Target, the antirestriction protein ArdR from Pasteurellaceae: MHKESYIRKAKAWLDNNPELKGAGFVKFFNGKIYGWSRELNPAIVWKDKPGTIALGSDLSIFIAKGGNYFYGAEYWEEIDWDDIEQL

Starting design, a nanobody (VHH): QVQLQESGGGLVQAGGSLRLSCAASRSLDSFSSMNWYRQPPGMQRELVATIGKKGLTNYADSVKGRFTISRDRARNTVYLQMNSLKPEDTGVYYCNALERDKATLRAINYWGQGTQVTVSS

Predicted starting complex, target first:
Amino acid sequence: MHKESYIRKAKAWLDNNPELKGAGFVKFFNGKIYGWSRELNPAIVWKDKPGTIALGSDLSIFIAKGGNYFYGAEYWEEIDWDDIEQL
Amino acid sequence: QVQLQESGGGLVQAGGSLRLSCAASRSLDSFSSMNWYRQPPGMQRELVATIGKKGLTNYADSVKGRFTISRDRARNTVYLQMNSLKPEDTGVYYCNALERDKATLRAINYWGQGTQVTVSS
């Protein structure tokens, strides 16, 4: 999925959830939005599956890595938009 | 402590242009993004434009193609160029800096006092 598509989808989702604009992260799995978080707290990253993409209101982008689908991810890693296009 | 000072607001006829400035008391690179919000009369504050740390920009649909956010890192200043102004662009425009907590990435927001923009028909 291209960066413009991520930004466009997150914006459309936030237009339907305007109280969440400007602060947190829209979360994607397999290209589909499933949630939003105010923070990317390492203590609870296991609640997200490896491969989850988190797009920040500041246009930063993170991926959940490590672990597996049963136990969840182990950490969030900041990535570049160019890295998204290689996925 | 962060100080943000807006300037450049005023009264302008529809179709006109204004350029807003926001001077920051700290390096722009210390923030995760710089943002412009506006509050129309009797309405809630809304996000207008964002420039991220790496220079990527995003705009509200209502201003896309008419407004441009930019920055001058050397002067610690962010700009909003507003072209083709409409009466519905009337409101108080606020500069906002977003910083993220390093451990949790939770947002920390800093706000300016605002500058009035009035667009007459």
């Amino acid at each position: 999925m291209h960066k413009e598509s991520y930004i466009r989808k997150a914006k459309a989702w936030l237009d339907n959830n305007p109280e969440l604009k400007g602060a947190g992260f829209v979360k994607f799995f397999n290209g589909k939005i499933y949630g939003w978080s105010r923070e990317l707290n390492p203590a609870i990253v296991w609640k997200d599956k490896p491969g989850t993409i988190a797009l920040g209101s500041d246009l930063s982008i993170f991926i959940a890595k490590g672990g597996n689908y049963f136990y969840g991810a182990e950490y969030w890693e900041e990535i570049d938009w160019d890295d998204i296009e290689q996925l | 402590q962060v100080q943000l000072q807006e300037s450049g607001g005023g009264l302008v006829q529809a179709g006109g242009s204004l350029r807003l400035s926001c001077a920051a008391s700290r390096s722009l690179d210390s923030f995760s993004s710089m943002n412009w919000y506006r509050q129309p009369p009797g309405m809630q504050r809304e996000l207008v434009a964002t420039i991220g740390k790496k220079g990527l920009t995003n705009y509200a649909d209502s201003v896309k193609g008419r407004f441009t956010i930019s920055r001058d890192r050397a002067r610690n200043t962010v700009y909003l160029q507003m072209n083709s102004l409409k009466p519905e662009d009337t409101g108080v425009y606020y500069c906002n800096a977003l910083e993220r907590d390093k451990a949790t990435l939770r947002a920390i927001n800093y706000w300016g006092q605002g500058t009035q923009v009035t667009v007459s028909s």

The site combines a hydrophobic patch on the target (Phe25, Leu40, Phe62), a loop carrying Asp58 just before strand residue Leu59, and outlying charges such as Lys11, Arg38, Glu39 and Asp80. The binder's CDR3 covers the patch, its CDR2 lies against Leu59, and CDR1 and CDR3 meet at target Asp58. Numbering is sequential along each chain and follows no antibody scheme. All structures and effects on binding here are computed predictions, not measurements. Each variant is compared with the reference, the best design so far, which is initially the starting design.

L98D is predicted to bind far worse. Binder Leu98, in CDR3, only grazes target Gly22, Ser57 and Asp58, yet with aspartate there the complex can no longer be modelled with confidence. A likely reason is that the new carboxylate sits near that of target Asp58, where the leucine brought no charge.

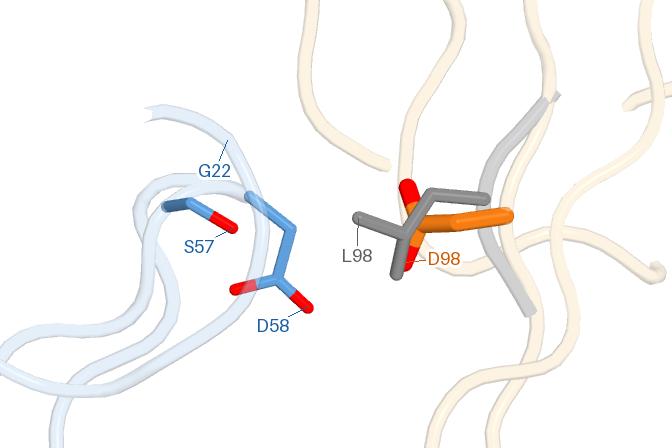
L98D placed on the reference pose near target Gly22, Ser57 and Asp58, with the old side chain gray, the new one orange and target residues blue. These views use one predicted model apiece and draw its polar contacts as dashes; the discussion ignores those that don't recur across predictions.

S32D/R100K ranks far lower. In the reference, binder Ser32 of CDR1 hydrogen-bonds to target Asp58, while Arg100 of CDR3 forms a salt bridge with that aspartate, hydrogen-bonds to target Ser57 and leans on Phe25. The variant has no reliable pose. It replaces a hydrogen-bond donor with a like charge and also removes the guanidinium group, and this result alone cannot divide the loss between them.

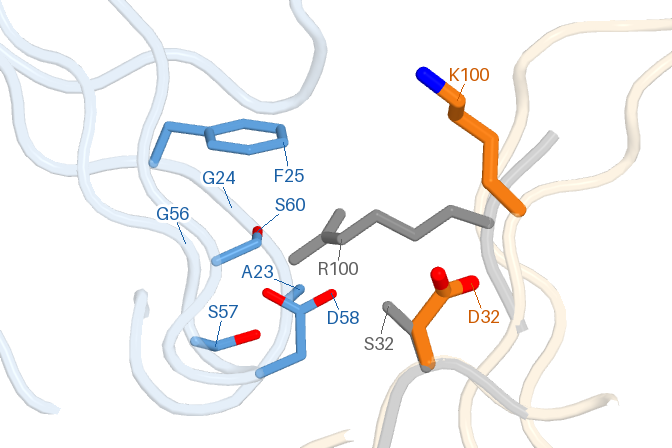
S32D/R100K placed on the reference pose, with target Phe25, Ser57 and Asp58.

R106Y ranks about the same as the reference and is not kept. Binder Arg106, in CDR3, rests against target Arg38 despite their shared positive charge. Tyrosine removes that pairing and lies against both Arg38 and Glu39. The lack of a gain suggests that the repulsion costs little, or that tyrosine gives up as much as it adds.

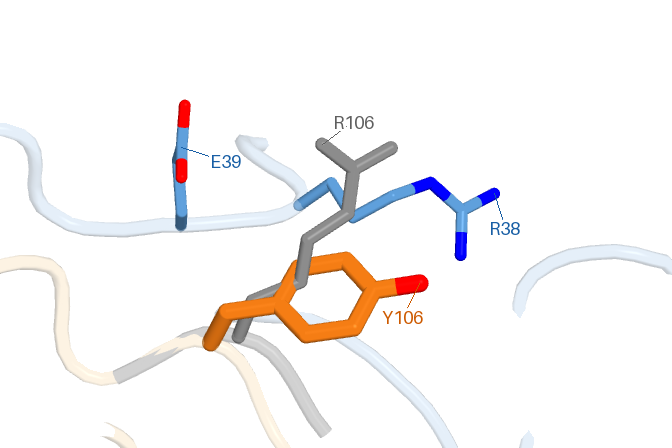
R106Y beside target Arg38 and Glu39.

R100K on its own is expected to hurt. Lysine keeps the positive charge, but the binder's placement becomes uncertain. Arginine's flat guanidinium group can share hydrogen bonds between target Asp58 and Ser57 while the side chain lies against Phe25, which a single amino group probably cannot reproduce. The drop is smaller than for S32D/R100K, suggesting that Asp32 adds a penalty of its own in that pair.

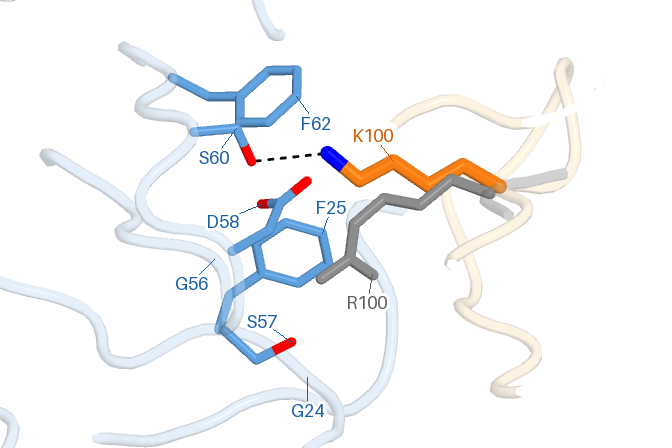
R100K among target Phe25, Ser57, Asp58 and Phe62.

With S33R, predicted binding is much worse. Binder Ser33, in CDR1, sits directly against target Asp58. An arginine might seem a natural partner for that acid, but no dependable complex emerges. The space that holds a serine may simply be too tight for so long a side chain.

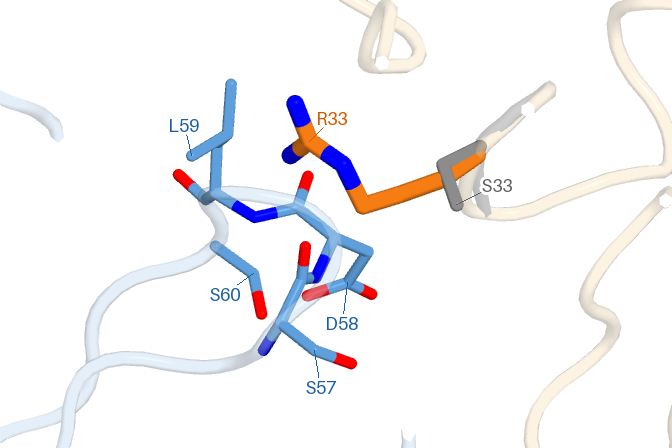
S33R placed on the reference pose, with target Ser57, Asp58 and Leu59.

L105D ranks far worse. Binder Leu105, in CDR3, nestles against target Phe25, Leu40 and Phe62, and the aspartate variant lacks a well-defined binding position. Aspartate offers little nonpolar surface, and burying its charge among these side chains would mean shedding water with no partner to compensate.

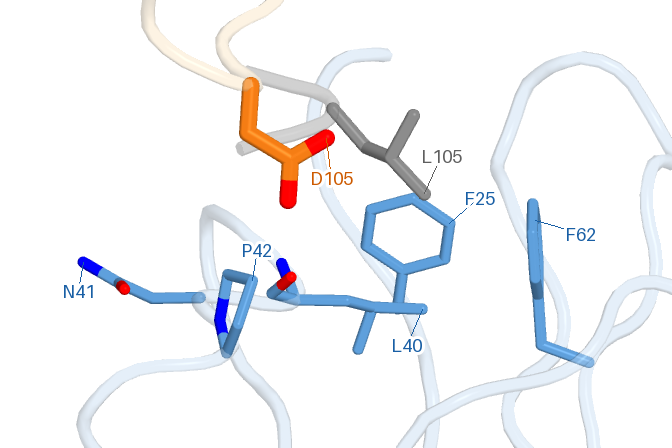
L105D placed on the reference pose, facing target Phe25, Leu40 and Phe62.

R100L is predicted to bind far worse. Leucine could in principle still touch target Phe25, but it can make neither the salt bridge to Asp58 nor a side-chain hydrogen bond to Ser57, and the pose becomes unreliable. Since lysine loses less, positive charge seems to supply part of what binder position 100 needs, and arginine's geometry the rest.

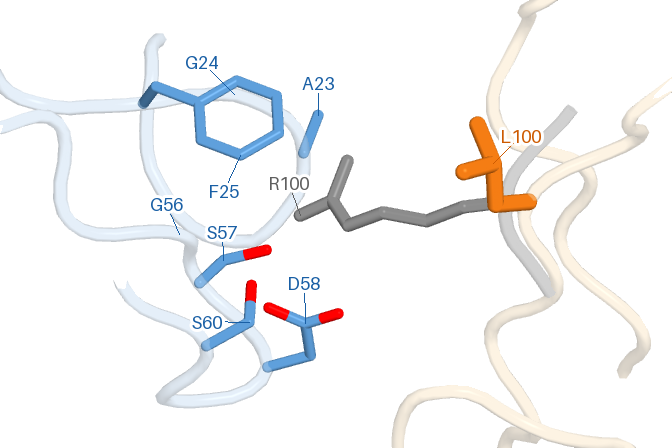
R100L placed on the reference pose, with target Phe25, Ser57 and Asp58.

R100Y/A107N falls far lower in the ranking. Tyrosine puts a neutral ring in place of the binder's salt bridge to target Asp58, while asparagine enlarges Ala107, a CDR3 residue with no consistent target contact in the reference. The pair yields no trustworthy complex. Losing Arg100 would be explanation enough, given the other variants there, but the effect of Asn107 is not isolated.

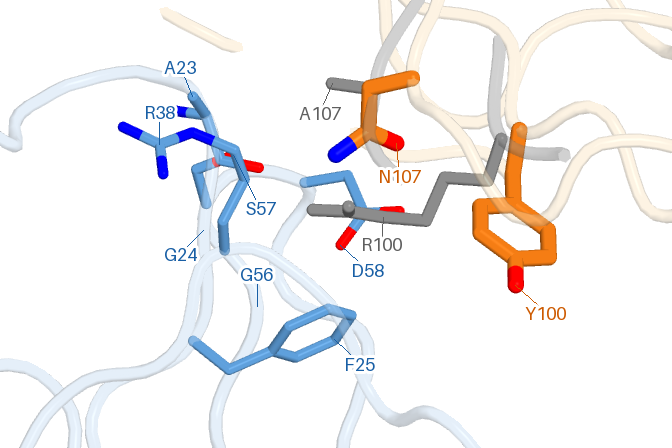
R100Y/A107N placed on the reference pose, with target Ala23, Phe25, Arg38 and Asp58.

G52E is expected to hurt badly. Binder Gly52, in CDR2, makes only glancing contact with target Asp58 and Leu59, and with glutamate the docking is left unresolved. A long acidic side chain here may both crowd the interface and repel target Asp58.

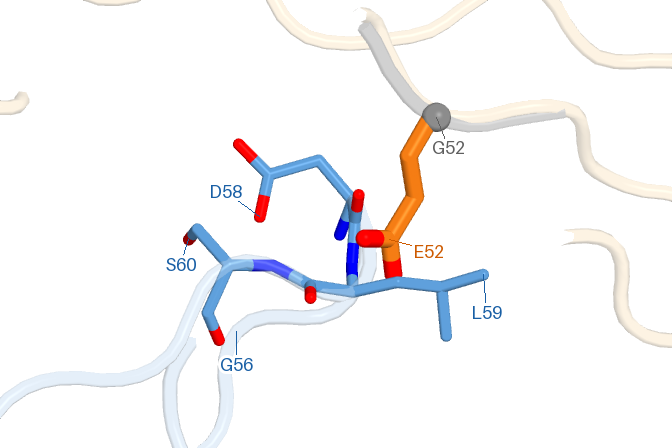
G52E placed on the reference pose, near target Asp58 and Leu59.

L105I ranks lower. Isoleucine matches leucine in size and is similarly hydrophobic, yet the binder no longer settles convincingly over target Phe25, Leu40 and Phe62. Branching next to the backbone may keep it from filling the patch as leucine does. The loss is milder than with aspartate, which fits a site sensitive to shape as well as polarity.

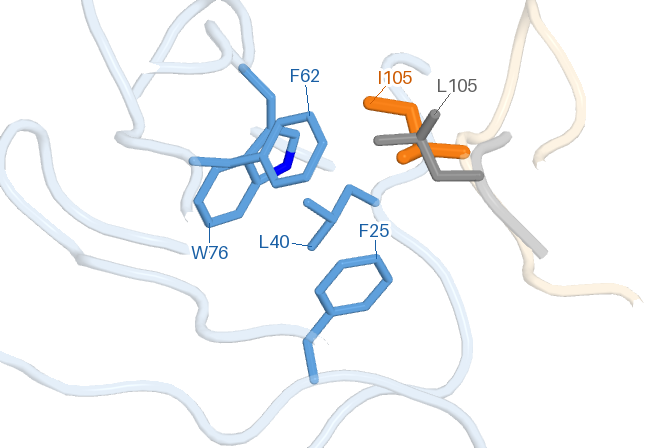
L105I with target Phe25, Leu40, Phe62 and Trp76.

G52S is predicted to bind better and becomes the reference. Like the glycine, binder Ser52 just brushes target Asp58 and Leu59, and nearby binder Leu56 loses its contact with Leu59. These contacts do not explain the gain. A small, neutral side chain might steady CDR2 without the bulk or charge of glutamate.

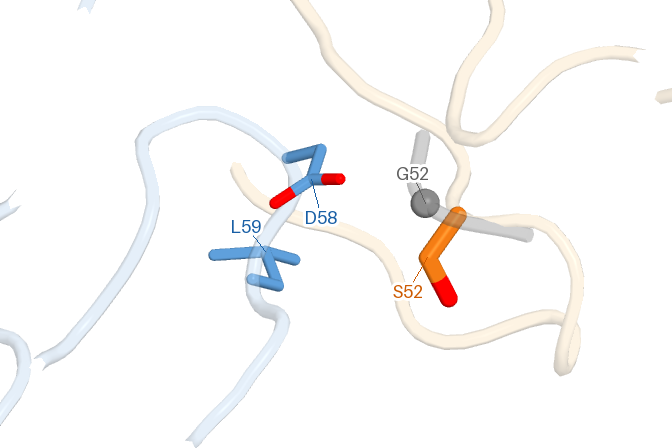
G52S beside target Asp58 and Leu59.

L105E, made on the Ser52 reference, ranks far worse. The leucine's contacts with target Phe25, Leu40 and Phe62 give way to an uncertain pose. Glutamate reaches farther than aspartate but still brings a carboxylate to a nonpolar surface, so the same cost of burying charge probably applies.

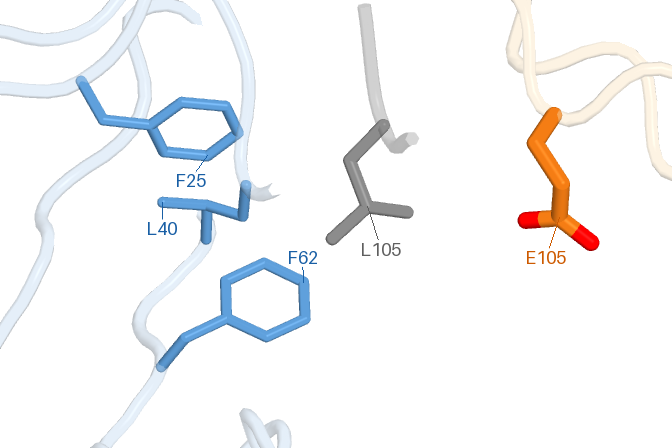
L105E placed on the reference pose, facing target Phe25, Leu40 and Phe62.

T50I is expected to help, and it is carried forward alongside G52S. Binder Thr50, in CDR2, rests on target Leu59. Isoleucine keeps that contact and extends it to target Asp58. Both side chains branch next to the backbone, so the gain plausibly comes from exchanging a hydroxyl for a larger nonpolar group that fits more snugly against Leu59 and its neighbor.

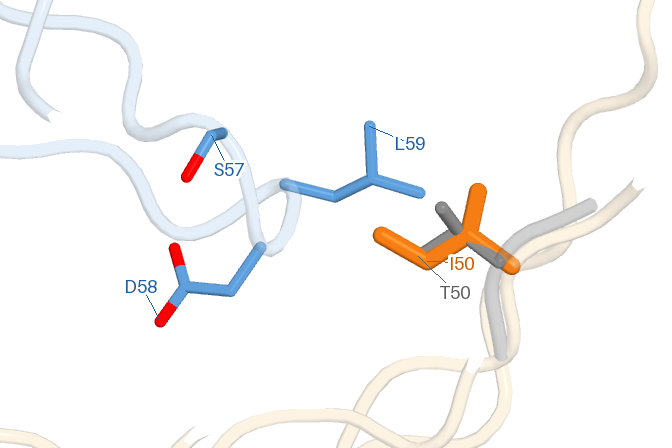
T50I against target Ser57, Asp58 and Leu59.

L98M leaves the ranking essentially unchanged, so the binder keeps Leu98. Methionine skims the same target residues as leucine: Gly22, Ser57 and Asp58. Set beside L98D, this suggests that the position accepts nonpolar side chains of different shapes, but not a short acidic one.

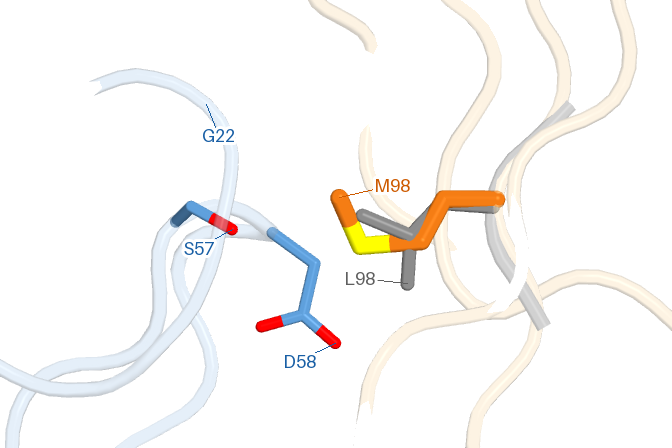
L98M near target Gly22, Ser57 and Asp58.

For R106D, predicted binding is worse. Reversing the binder's charge might be expected to attract target Arg38, but Asp106 touches it without forming a salt bridge and comes close to the like charge of target Glu39. One unfavorable pairing is traded for another. As arginine and tyrosine rank alike, the position may prefer a large side chain without negative charge.

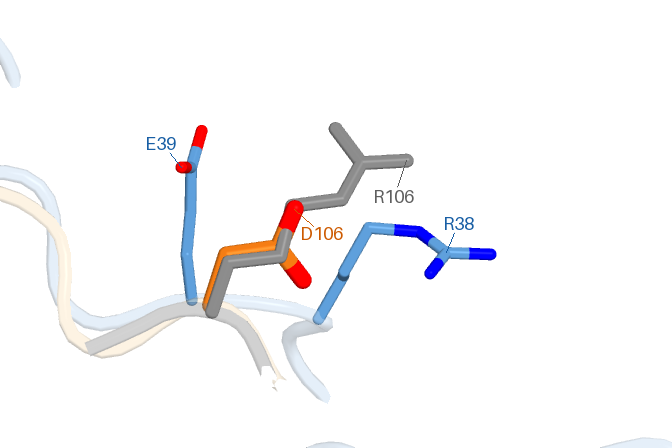
R106D beside target Arg38 and Glu39.

T57K makes no appreciable difference to the ranking and is set aside. Binder Thr57, in CDR2, has only a marginal contact with target Leu59, and so does the lysine. The added charge finds no partner on the target, as would be expected at the rim of an interface.

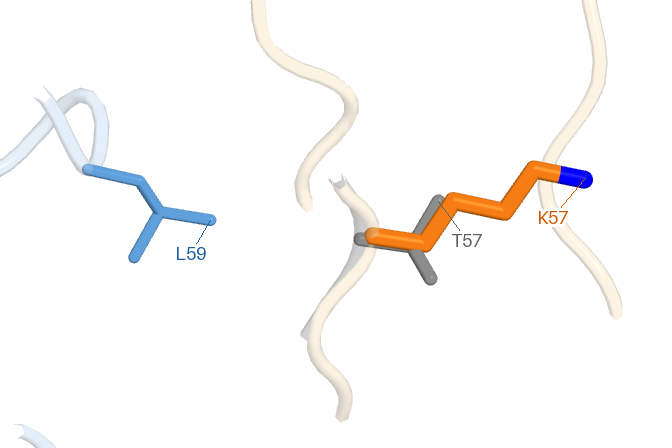
T57K near target Leu59.

N58D/N109L ranks higher and becomes the reference. In CDR2, binder Asn58 lies against target Leu59, whereas the aspartate replacing it forms a salt bridge with Lys11 on a target helix, and the binder's framework Asp61 gives up its own bridge to that lysine. In CDR3, Asn109 has no lasting target contact, while Leu109 lightly touches target Gly22. Binder Leu98 also settles more firmly against target Asp58. The relocated salt bridge and the closer CDR3 fit could each contribute, and neither substitution is tested alone.

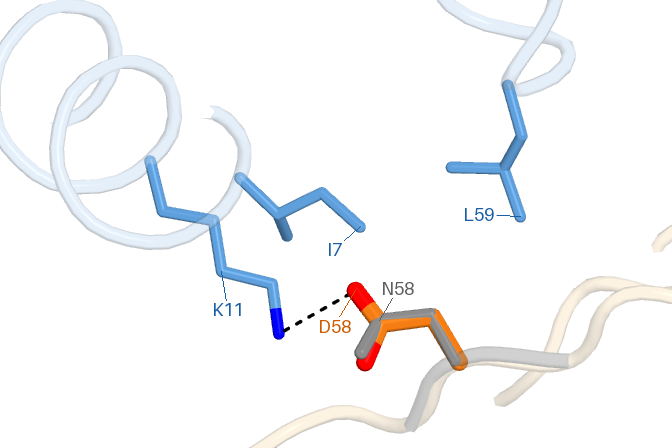
N58D with target Ile7, Lys11 and Leu59.

The best design overall carries T50I/G52S/N58D/N109L. It ranks far better than the starting design, and its interface is predicted with confidence.

Final sequence: QVQLQESGGGLVQAGGSLRLSCAASRSLDSFSSMNWYRQPPGMQRELVAIISKKGLTDYADSVKGRFTISRDRARNTVYLQMNSLKPEDTGVYYCNALERDKATLRAILYWGQGTQVTVSS

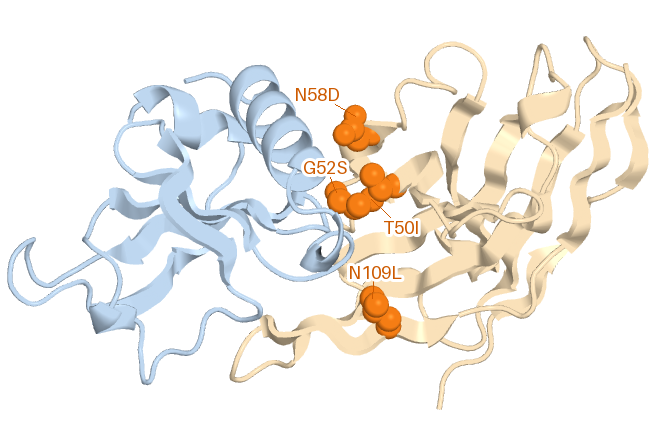
The final complex, with the target pale blue, the binder pale orange and the side chains that differ from the start as orange spheres.

The predictions favor a binder that holds both the hydrophobic patch and the Asp58 loop of this target. Binder position 105 needs leucine against target Phe25, Leu40 and Phe62, with even isoleucine ranking lower. Position 100 needs arginine, which in the final model lies on target Phe25 and forms a salt bridge with Asp58. Around that aspartate, the favored binder residues are small, neutral serines at 32, 33 and 52, leucine or methionine at 98, and isoleucine at 50, which also covers target Leu59.

Farther out, aspartate at binder 58, facing target Lys11, is favored in combination with leucine at 109. The final model also has binder Lys54 paired with target Glu78 and Asp80, Leu56 against Trp81, and Thr104 in a backbone hydrogen bond with Leu40, though no variant tests these positions. There is some latitude at binder 57, which takes threonine or lysine, and at 106, which takes arginine or tyrosine.

The predictions disfavor acidic side chains near target Asp58 (binder 52, 98 and probably 32), in the hydrophobic patch (105) or beside target Glu39 (106). They also weigh against replacing binder Arg100 or putting a long side chain such as arginine at 33. An opposite charge nearby on the target is not enough to justify a substitution, since the side chain must also fit and avoid like charges around it.